# Substitutions in a minibinder against a Nocardia ANTAR domain-containing protein

Target sequence: MYVCDWSITSALVDEFAERLPDREETDWRVSWLPGRLVTRAQAIAAMELVEMLYDRSVTDTDTVQATIAATAAQLGIRPIDVAVALSSRHPNP

Starting binder sequence: SELRVVANYLERKLREGYSRRLPHIAWIFRVLSRENKKVIADPAASEEARREARELLARVERLRA

Predicted complex (target, then binder):
Amino acid sequence: MYVCDWSITSALVDEFAERLPDREETDWRVSWLPGRLVTRAQAIAAMELVEMLYDRSVTDTDTVQATIAATAAQLGIRPIDVAVALSSRHPNP
Amino acid sequence: SELRVVANYLERKLREGYSRRLPHIAWIFRVLSRENKKVIADPAASEEARREARELLARVERLRA
């Protein structure tokens, strides 16, 4: 995950986060959370979450799932909200 | 319903060859199982909603196997 002052990008996923130019420096948006303003810390957490979910080198464990759930809770996102976001984002193989 | 949309996505991903051991596939399995069981057990849910939840839960279990 590549983090700089104005953007967060990934080599693993086609998701990103960016800081909004006409707002306070803590106002960010995340590509898979459309219509939501988040803090920089929340943008980092949202990008870590989607990377962990899509990292093909990671084998699922109870610890992995607990980490995903905790990160979603940090963002105030219900487990079903994460699942819906995944299903709507990529039909593309 | 949202649960049906997510189940359709899961089935498609499995047909595309995604492993059940991948975190996002496992996450979706866990969410679908938990949420459909909640609907089945909810006394305030309609009979139509409970029937759909039973069908979706059975579908999820077939996909898991």

The target was an ANTAR domain-containing protein from Nocardia, and its sequence here may represent a single domain. The site included a largely nonpolar surface formed by Leu53, Tyr54, Val64, Ile68, Pro79, Ile80, Ala83 and Val84, bordered by the polar Arg56, Asp60, Asp62 and Gln65.

The 65-residue binder met this site with two helices and the loop between them. Its first helix lay along the target from Ile80 to Pro93, its loop reached target Arg56, Thr59 and Asp60, and its second helix extended from target Leu53 across to Ile80.

Each mutant was made from the working design, the best-ranked sequence up to that point, and compared with it. All structures and binding outcomes were computer predictions rather than measurements.

## Isoleucine 28 to glycine

Changing isoleucine 28 to glycine decreased predicted affinity. The isoleucine, in the binder's second helix, had only grazed target Ala83, yet the mutant could not be placed reliably on the target. Because glycine makes a backbone flexible, it may have destabilized the helix.

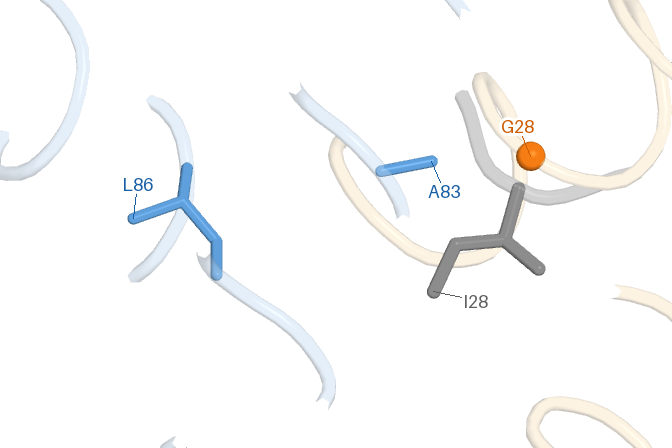
Isoleucine 28 to glycine, with the old side chain in gray, the new residue in orange, and target Ala83 and Leu86 in blue. The close-ups each come from a single predicted structure, whose polar contacts are dashed; some don't hold up in repeat predictions, and the text doesn't count them.

## Glutamate 2 to methionine

The substitution of glutamate 2 to methionine ranked far worse. Glu2 had rested against target Val84, whereas the mutant's binding position was uncertain. A negative charge often stabilizes the beginning of a helix, so its removal may have mattered more than any added hydrophobicity.

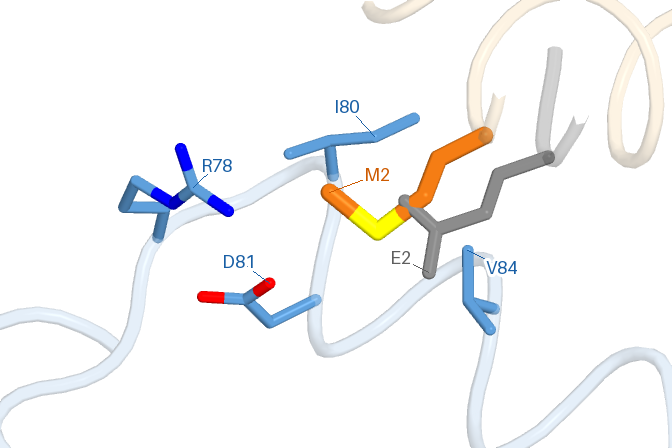
Glutamate 2 to methionine, with target Arg78, Ile80, Asp81 and Val84.

## Alanine 26 to glutamine

Computed binding went down on changing alanine 26 to glutamine. The alanine had sat against target Asp60, and no dependable complex emerged for the mutant. A longer side chain may have been hard to accommodate on this part of the second helix.

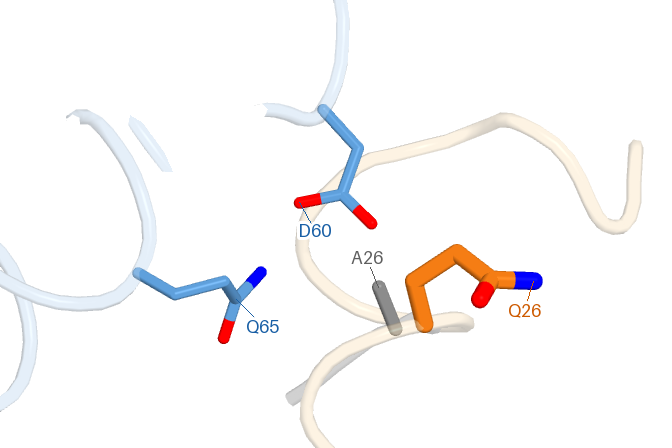
Alanine 26 to glutamine, beside target Asp60 and Gln65.

## Tryptophan 27 to tyrosine

Changing tryptophan 27 to tyrosine increased predicted affinity. From the second helix, the tryptophan had contacted target Leu53, Gln65, Ile68, Ala69 and Pro79. Tyrosine gave up Ala69, added Val82 and Ala83, and hydrogen-bonded to the Pro79 backbone, suggesting that the smaller ring fitted this surface better. Although binder Lys13 lost its hydrogen bond to the backbone of target His90, the mutant became the working design.

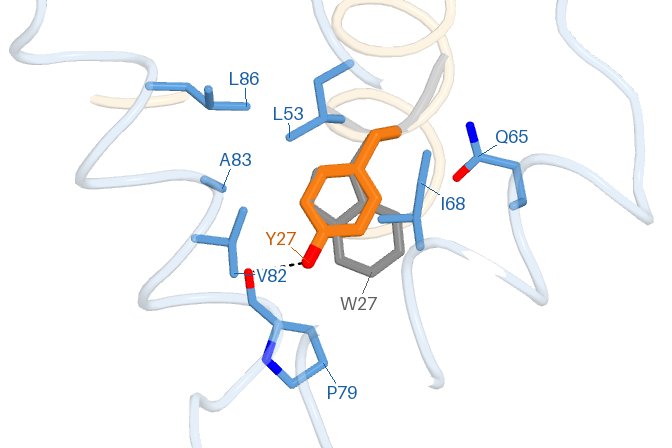
Tryptophan 27 to tyrosine, among target Leu53, Gln65, Ile68, Pro79, Val82 and Ala83.

## Valine 31 to serine

The change of valine 31 to serine was computed to be strongly unfavorable. This second-helix valine had nestled against target Pro79, Ile80 and Ala83, and the mutant had no well-defined placement. A small polar side chain was probably a poor match for these nonpolar neighbors.

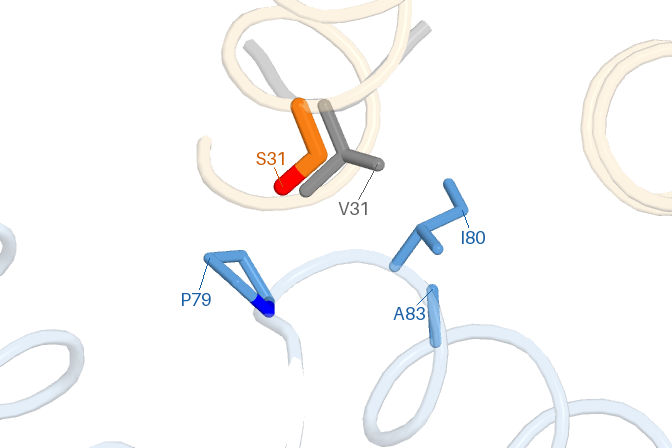
Valine 31 to serine, with target Pro79, Ile80 and Ala83.

## Tyrosine 18 to phenylalanine and tyrosine 27 to phenylalanine

A mutant combining tyrosine 18 to phenylalanine with tyrosine 27 to phenylalanine ranked better. In the binder's loop, either ring at position 18 only brushed target Arg56. Phe27 lost the contact with target Gln65 and the hydrogen bond to Pro79, but kept its nonpolar contacts and reached Leu86. A ring without a hydroxyl may have suited those surroundings, although the effects of the two substitutions could not be separated. Both were carried forward.

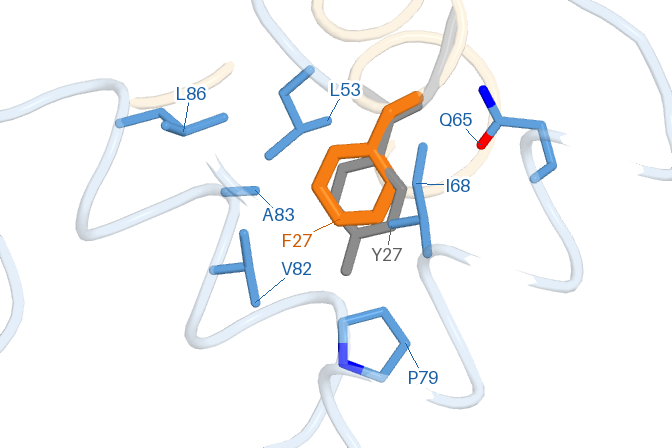
Tyrosine 27 to phenylalanine, among target Leu53, Gln65, Ile68, Pro79, Val82, Ala83 and Leu86.

## Isoleucine 28 to leucine

Predicted affinity fell with the substitution of isoleucine 28 to leucine. Isoleucine had made only glancing contact with target Leu86, while leucine settled against Ala83. Binder His24 exchanged a hydrogen bond to the target Leu53 backbone for one to Tyr54, and binder Phe27 lost contact with Leu86. The differently branched side chain may have unsettled its neighbors.

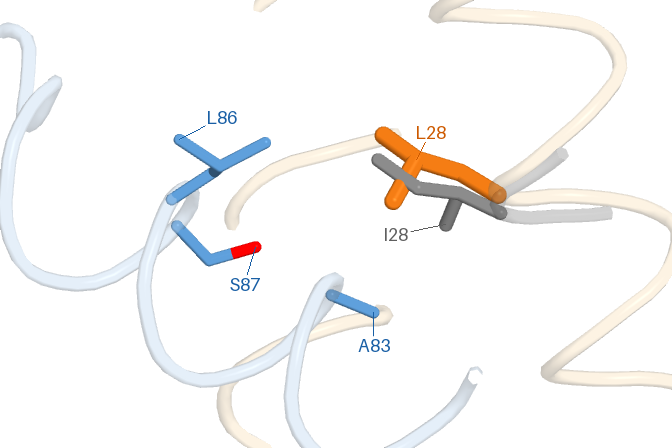
Isoleucine 28 to leucine, near target Ala83, Leu86 and Ser87.

## Valine 31 to serine alongside Phe18 and Phe27

Made in the working design that carried both phenylalanines, valine 31 to serine ranked far worse. Serine still touched target Ile80 but no longer reached Pro79 or Ala83. Binder Tyr9 and Phe27 also parted from target Leu86, and binder Leu22 from target Arg56. The valine's nonpolar bulk therefore seemed to help seat the wider interface.

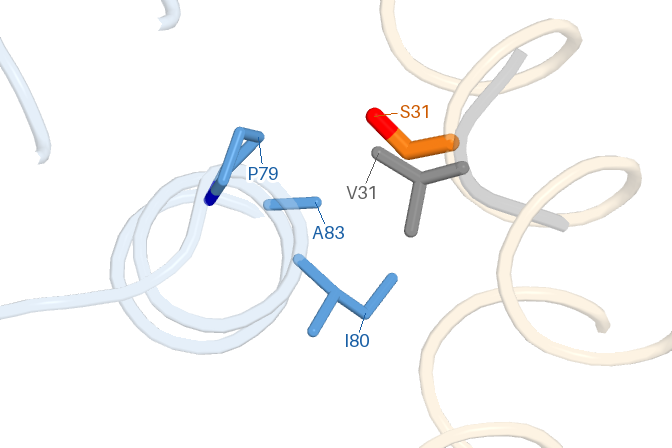
Valine 31 to serine, beside target Pro79, Ile80 and Ala83.

## Asparagine 8 to aspartate

Converting asparagine 8 to aspartate was computed to be unfavorable. Neither residue made a persistent contact with the target from this first-helix position, although the adjacent Tyr9 lost touch with target Leu86. The contacts offered no clear explanation.

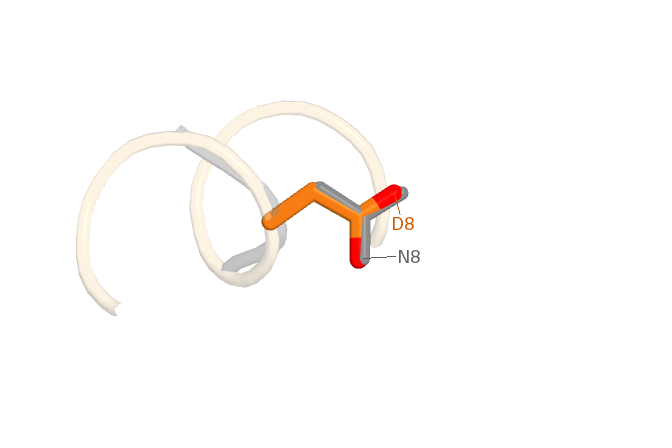
Asparagine 8 to aspartate, with no target residue near enough to be drawn.

## Proline 23 to tryptophan

With proline 23 changed to tryptophan, predicted affinity fell sharply. At the start of the second helix, proline had fitted against target Leu53, Val58 and Val64 while its backbone hydrogen-bonded to Gln65. The mutant could not be positioned with confidence. Tryptophan probably lacked the compact shape and backbone restraint that suited this spot.

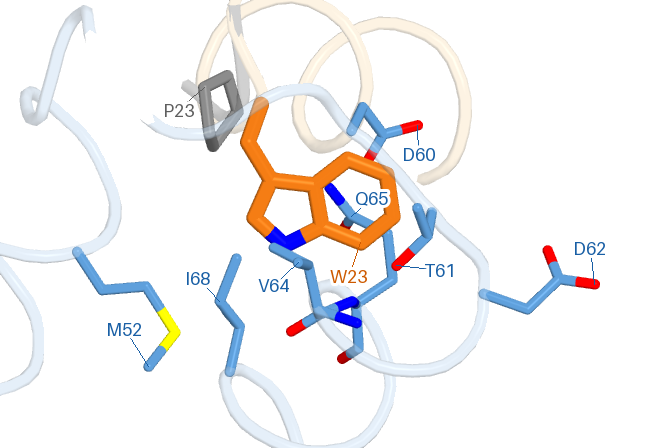
Proline 23 to tryptophan, with the mutant laid onto the earlier design's pose near target Met52, Asp60, Val64, Gln65 and Ile68.

## Histidine 24 to isoleucine

With histidine 24 changed to isoleucine, predicted affinity rose sharply. Isoleucine retained the contacts with target Leu53 and Tyr54 and the backbone-to-backbone hydrogen bond with Leu53. Histidine's additional hydrogen bond to that backbone disappeared, as did the contacts of binder Tyr9 and Phe27 with target Leu86. A better hydrophobic match to Leu53 and Tyr54 plausibly outweighed these losses. This mutant became the working design.

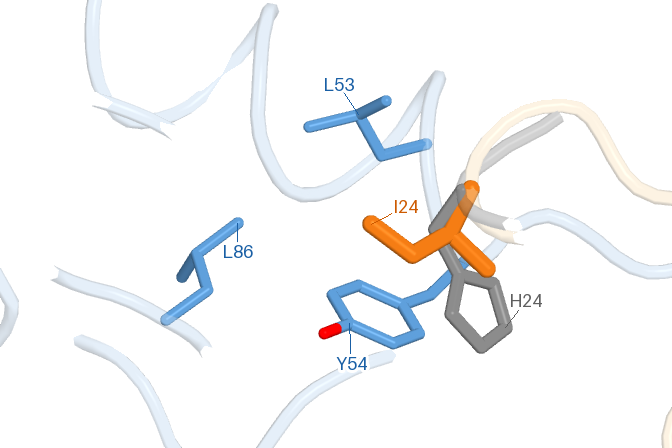
Histidine 24 to isoleucine, with target Leu53, Tyr54 and Leu86.

## Alanine 26 to tyrosine

The substitution of alanine 26 to tyrosine ranked worse. The ring lay against target Thr61 and Gln65 instead of Asp60. Binder Arg21 lost its contact with target Thr59 and its backbone hydrogen bond with Asp60, and binder Arg30 lost its salt bridge to target Asp62. As with glutamine, extra bulk may have held the binder away from this polar edge.

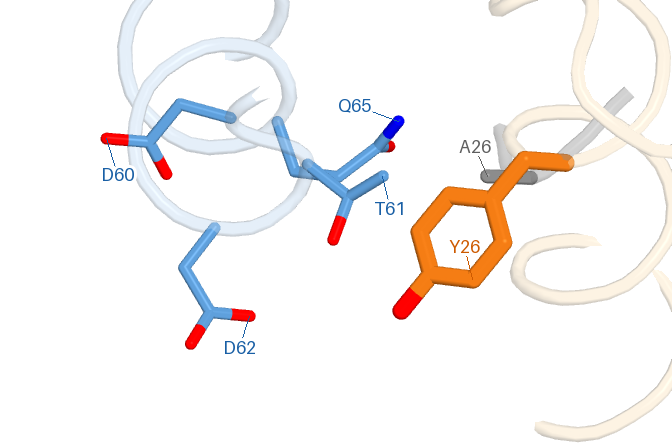
Alanine 26 to tyrosine, beside target Asp60, Thr61, Asp62 and Gln65.

## Leucine 22 to asparagine and isoleucine 24 to phenylalanine

When leucine 22 to asparagine was paired with isoleucine 24 to phenylalanine, computed binding went down steeply. The binder adopted a different pose. Position 22 left target Arg56 to touch Pro93 and hydrogen-bond to the His90 backbone, while Phe24 kept target Leu53 and Tyr54 and added Leu86, Ser87 and His90. The new contacts apparently did not compensate for the old arrangement, and either substitution, or both, could have been responsible.

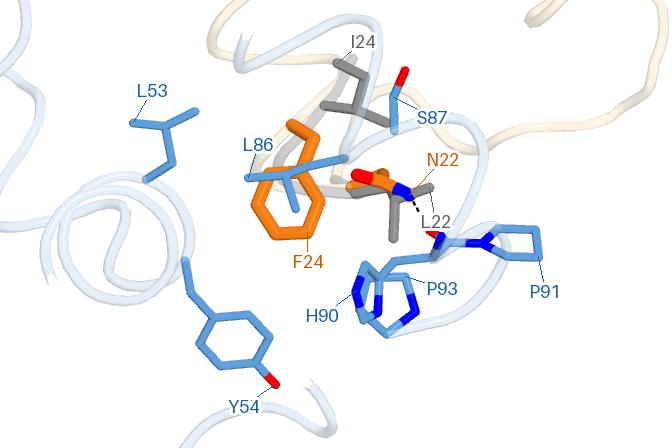
Leucine 22 to asparagine and isoleucine 24 to phenylalanine, with the old binder laid onto the new pose near target Leu53, Tyr54, Leu86, His90 and Pro93.

## Arginine 34 to isoleucine

Changing arginine 34 to isoleucine left predicted affinity essentially unchanged. Arginine had only skimmed target Pro79, and isoleucine found no lasting partner, consistent with a peripheral position on the second helix. The salt bridge between binder Arg30 and target Asp62 was lost without evident cost. The working design kept its arginine.

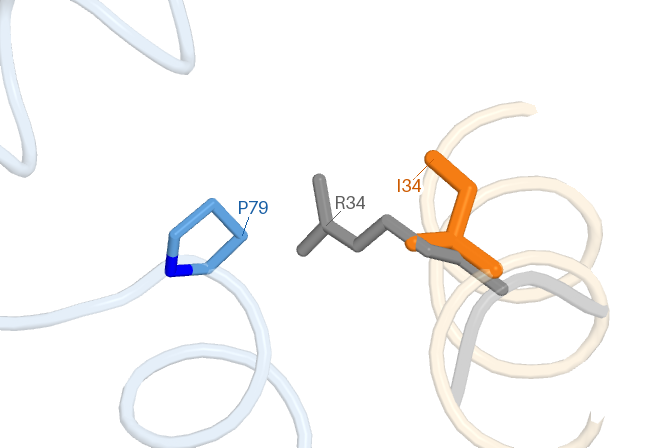
Arginine 34 to isoleucine, near target Pro79.

## Leucine 22 to histidine

The substitution of leucine 22 to histidine greatly decreased predicted affinity. Histidine preserved this loop position's contact with target Arg56 and added Tyr54, but binder Arg21 separated from target Thr59 and binder Pro23 from target Val64. The more polar ring may have shifted the loop at its neighbors' expense.

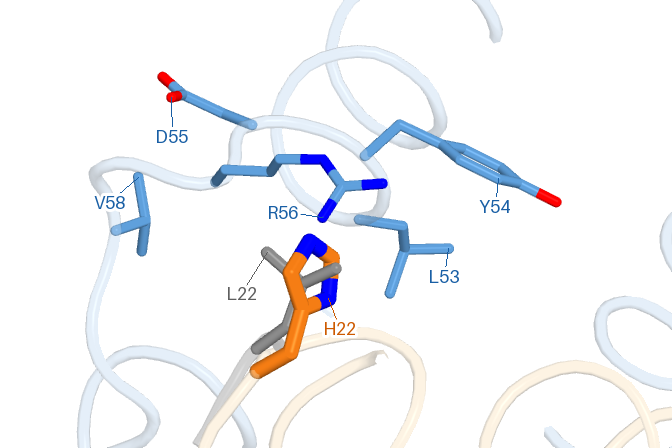
Leucine 22 to histidine, with target Leu53, Tyr54, Asp55, Arg56 and Val58.

## Proline 23 to aspartate

Changing proline 23 to aspartate was computed to be highly unfavorable. Aspartate remained against target Val64 but lost Leu53, Val58 and the hydrogen bond to Gln65, and binder Arg21 no longer met target Thr59. A charge was probably ill suited to this nonpolar patch, and the tryptophan result likewise suggested a preference for proline's small, rigid ring.

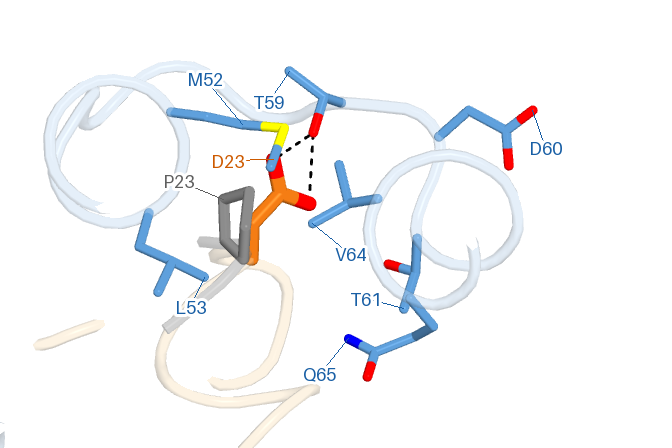
Proline 23 to aspartate, among target Met52, Leu53, Thr59, Asp60, Val64 and Gln65.

## The final design

The best design overall carried tyrosine 18 to phenylalanine, histidine 24 to isoleucine and, by way of tyrosine, tryptophan 27 to phenylalanine. It ranked far better than the starting binder, and its interface was predicted with confidence.

Final binder sequence: SELRVVANYLERKLREGFSRRLPIIAFIFRVLSRENKKVIADPAASEEARREARELLARVERLRA

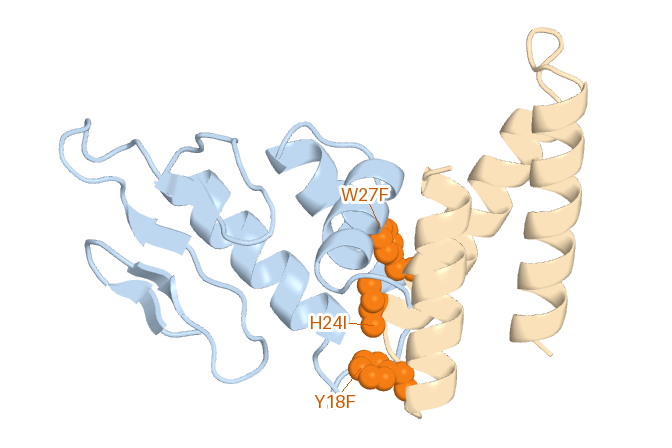
The whole final complex, with the target in pale blue, the binder in pale orange, and the side chains that differ from the start as orange spheres.

## What the predictions favored

The predictions favored a well-fitted nonpolar face on the binder's second helix. Compact Pro23 met target Leu53, Val58 and Val64, and aliphatic Ile24, the source of the largest predicted gain, met target Leu53 and Tyr54. A single aromatic ring at position 27 suited the surface around target Ile68, Pro79, Val82 and Ala83, while hydrophobic Val31 covered target Pro79 and Ile80.

Around that core, the predictions favored a small residue at binder position 26, beside target Asp60, and leucine at position 22, beside target Arg56. They also favored retaining binder Glu2, Asn8 and Ile28, despite their modest contacts.

The changes to avoid were bulk at positions 23 and 26, charge at 23, a polar side chain at 22 or 31, and glycine or leucine at 28. New contacts did not guarantee higher predicted affinity, and hydrogen bonds could be given up where a nonpolar side chain appeared to match the target better.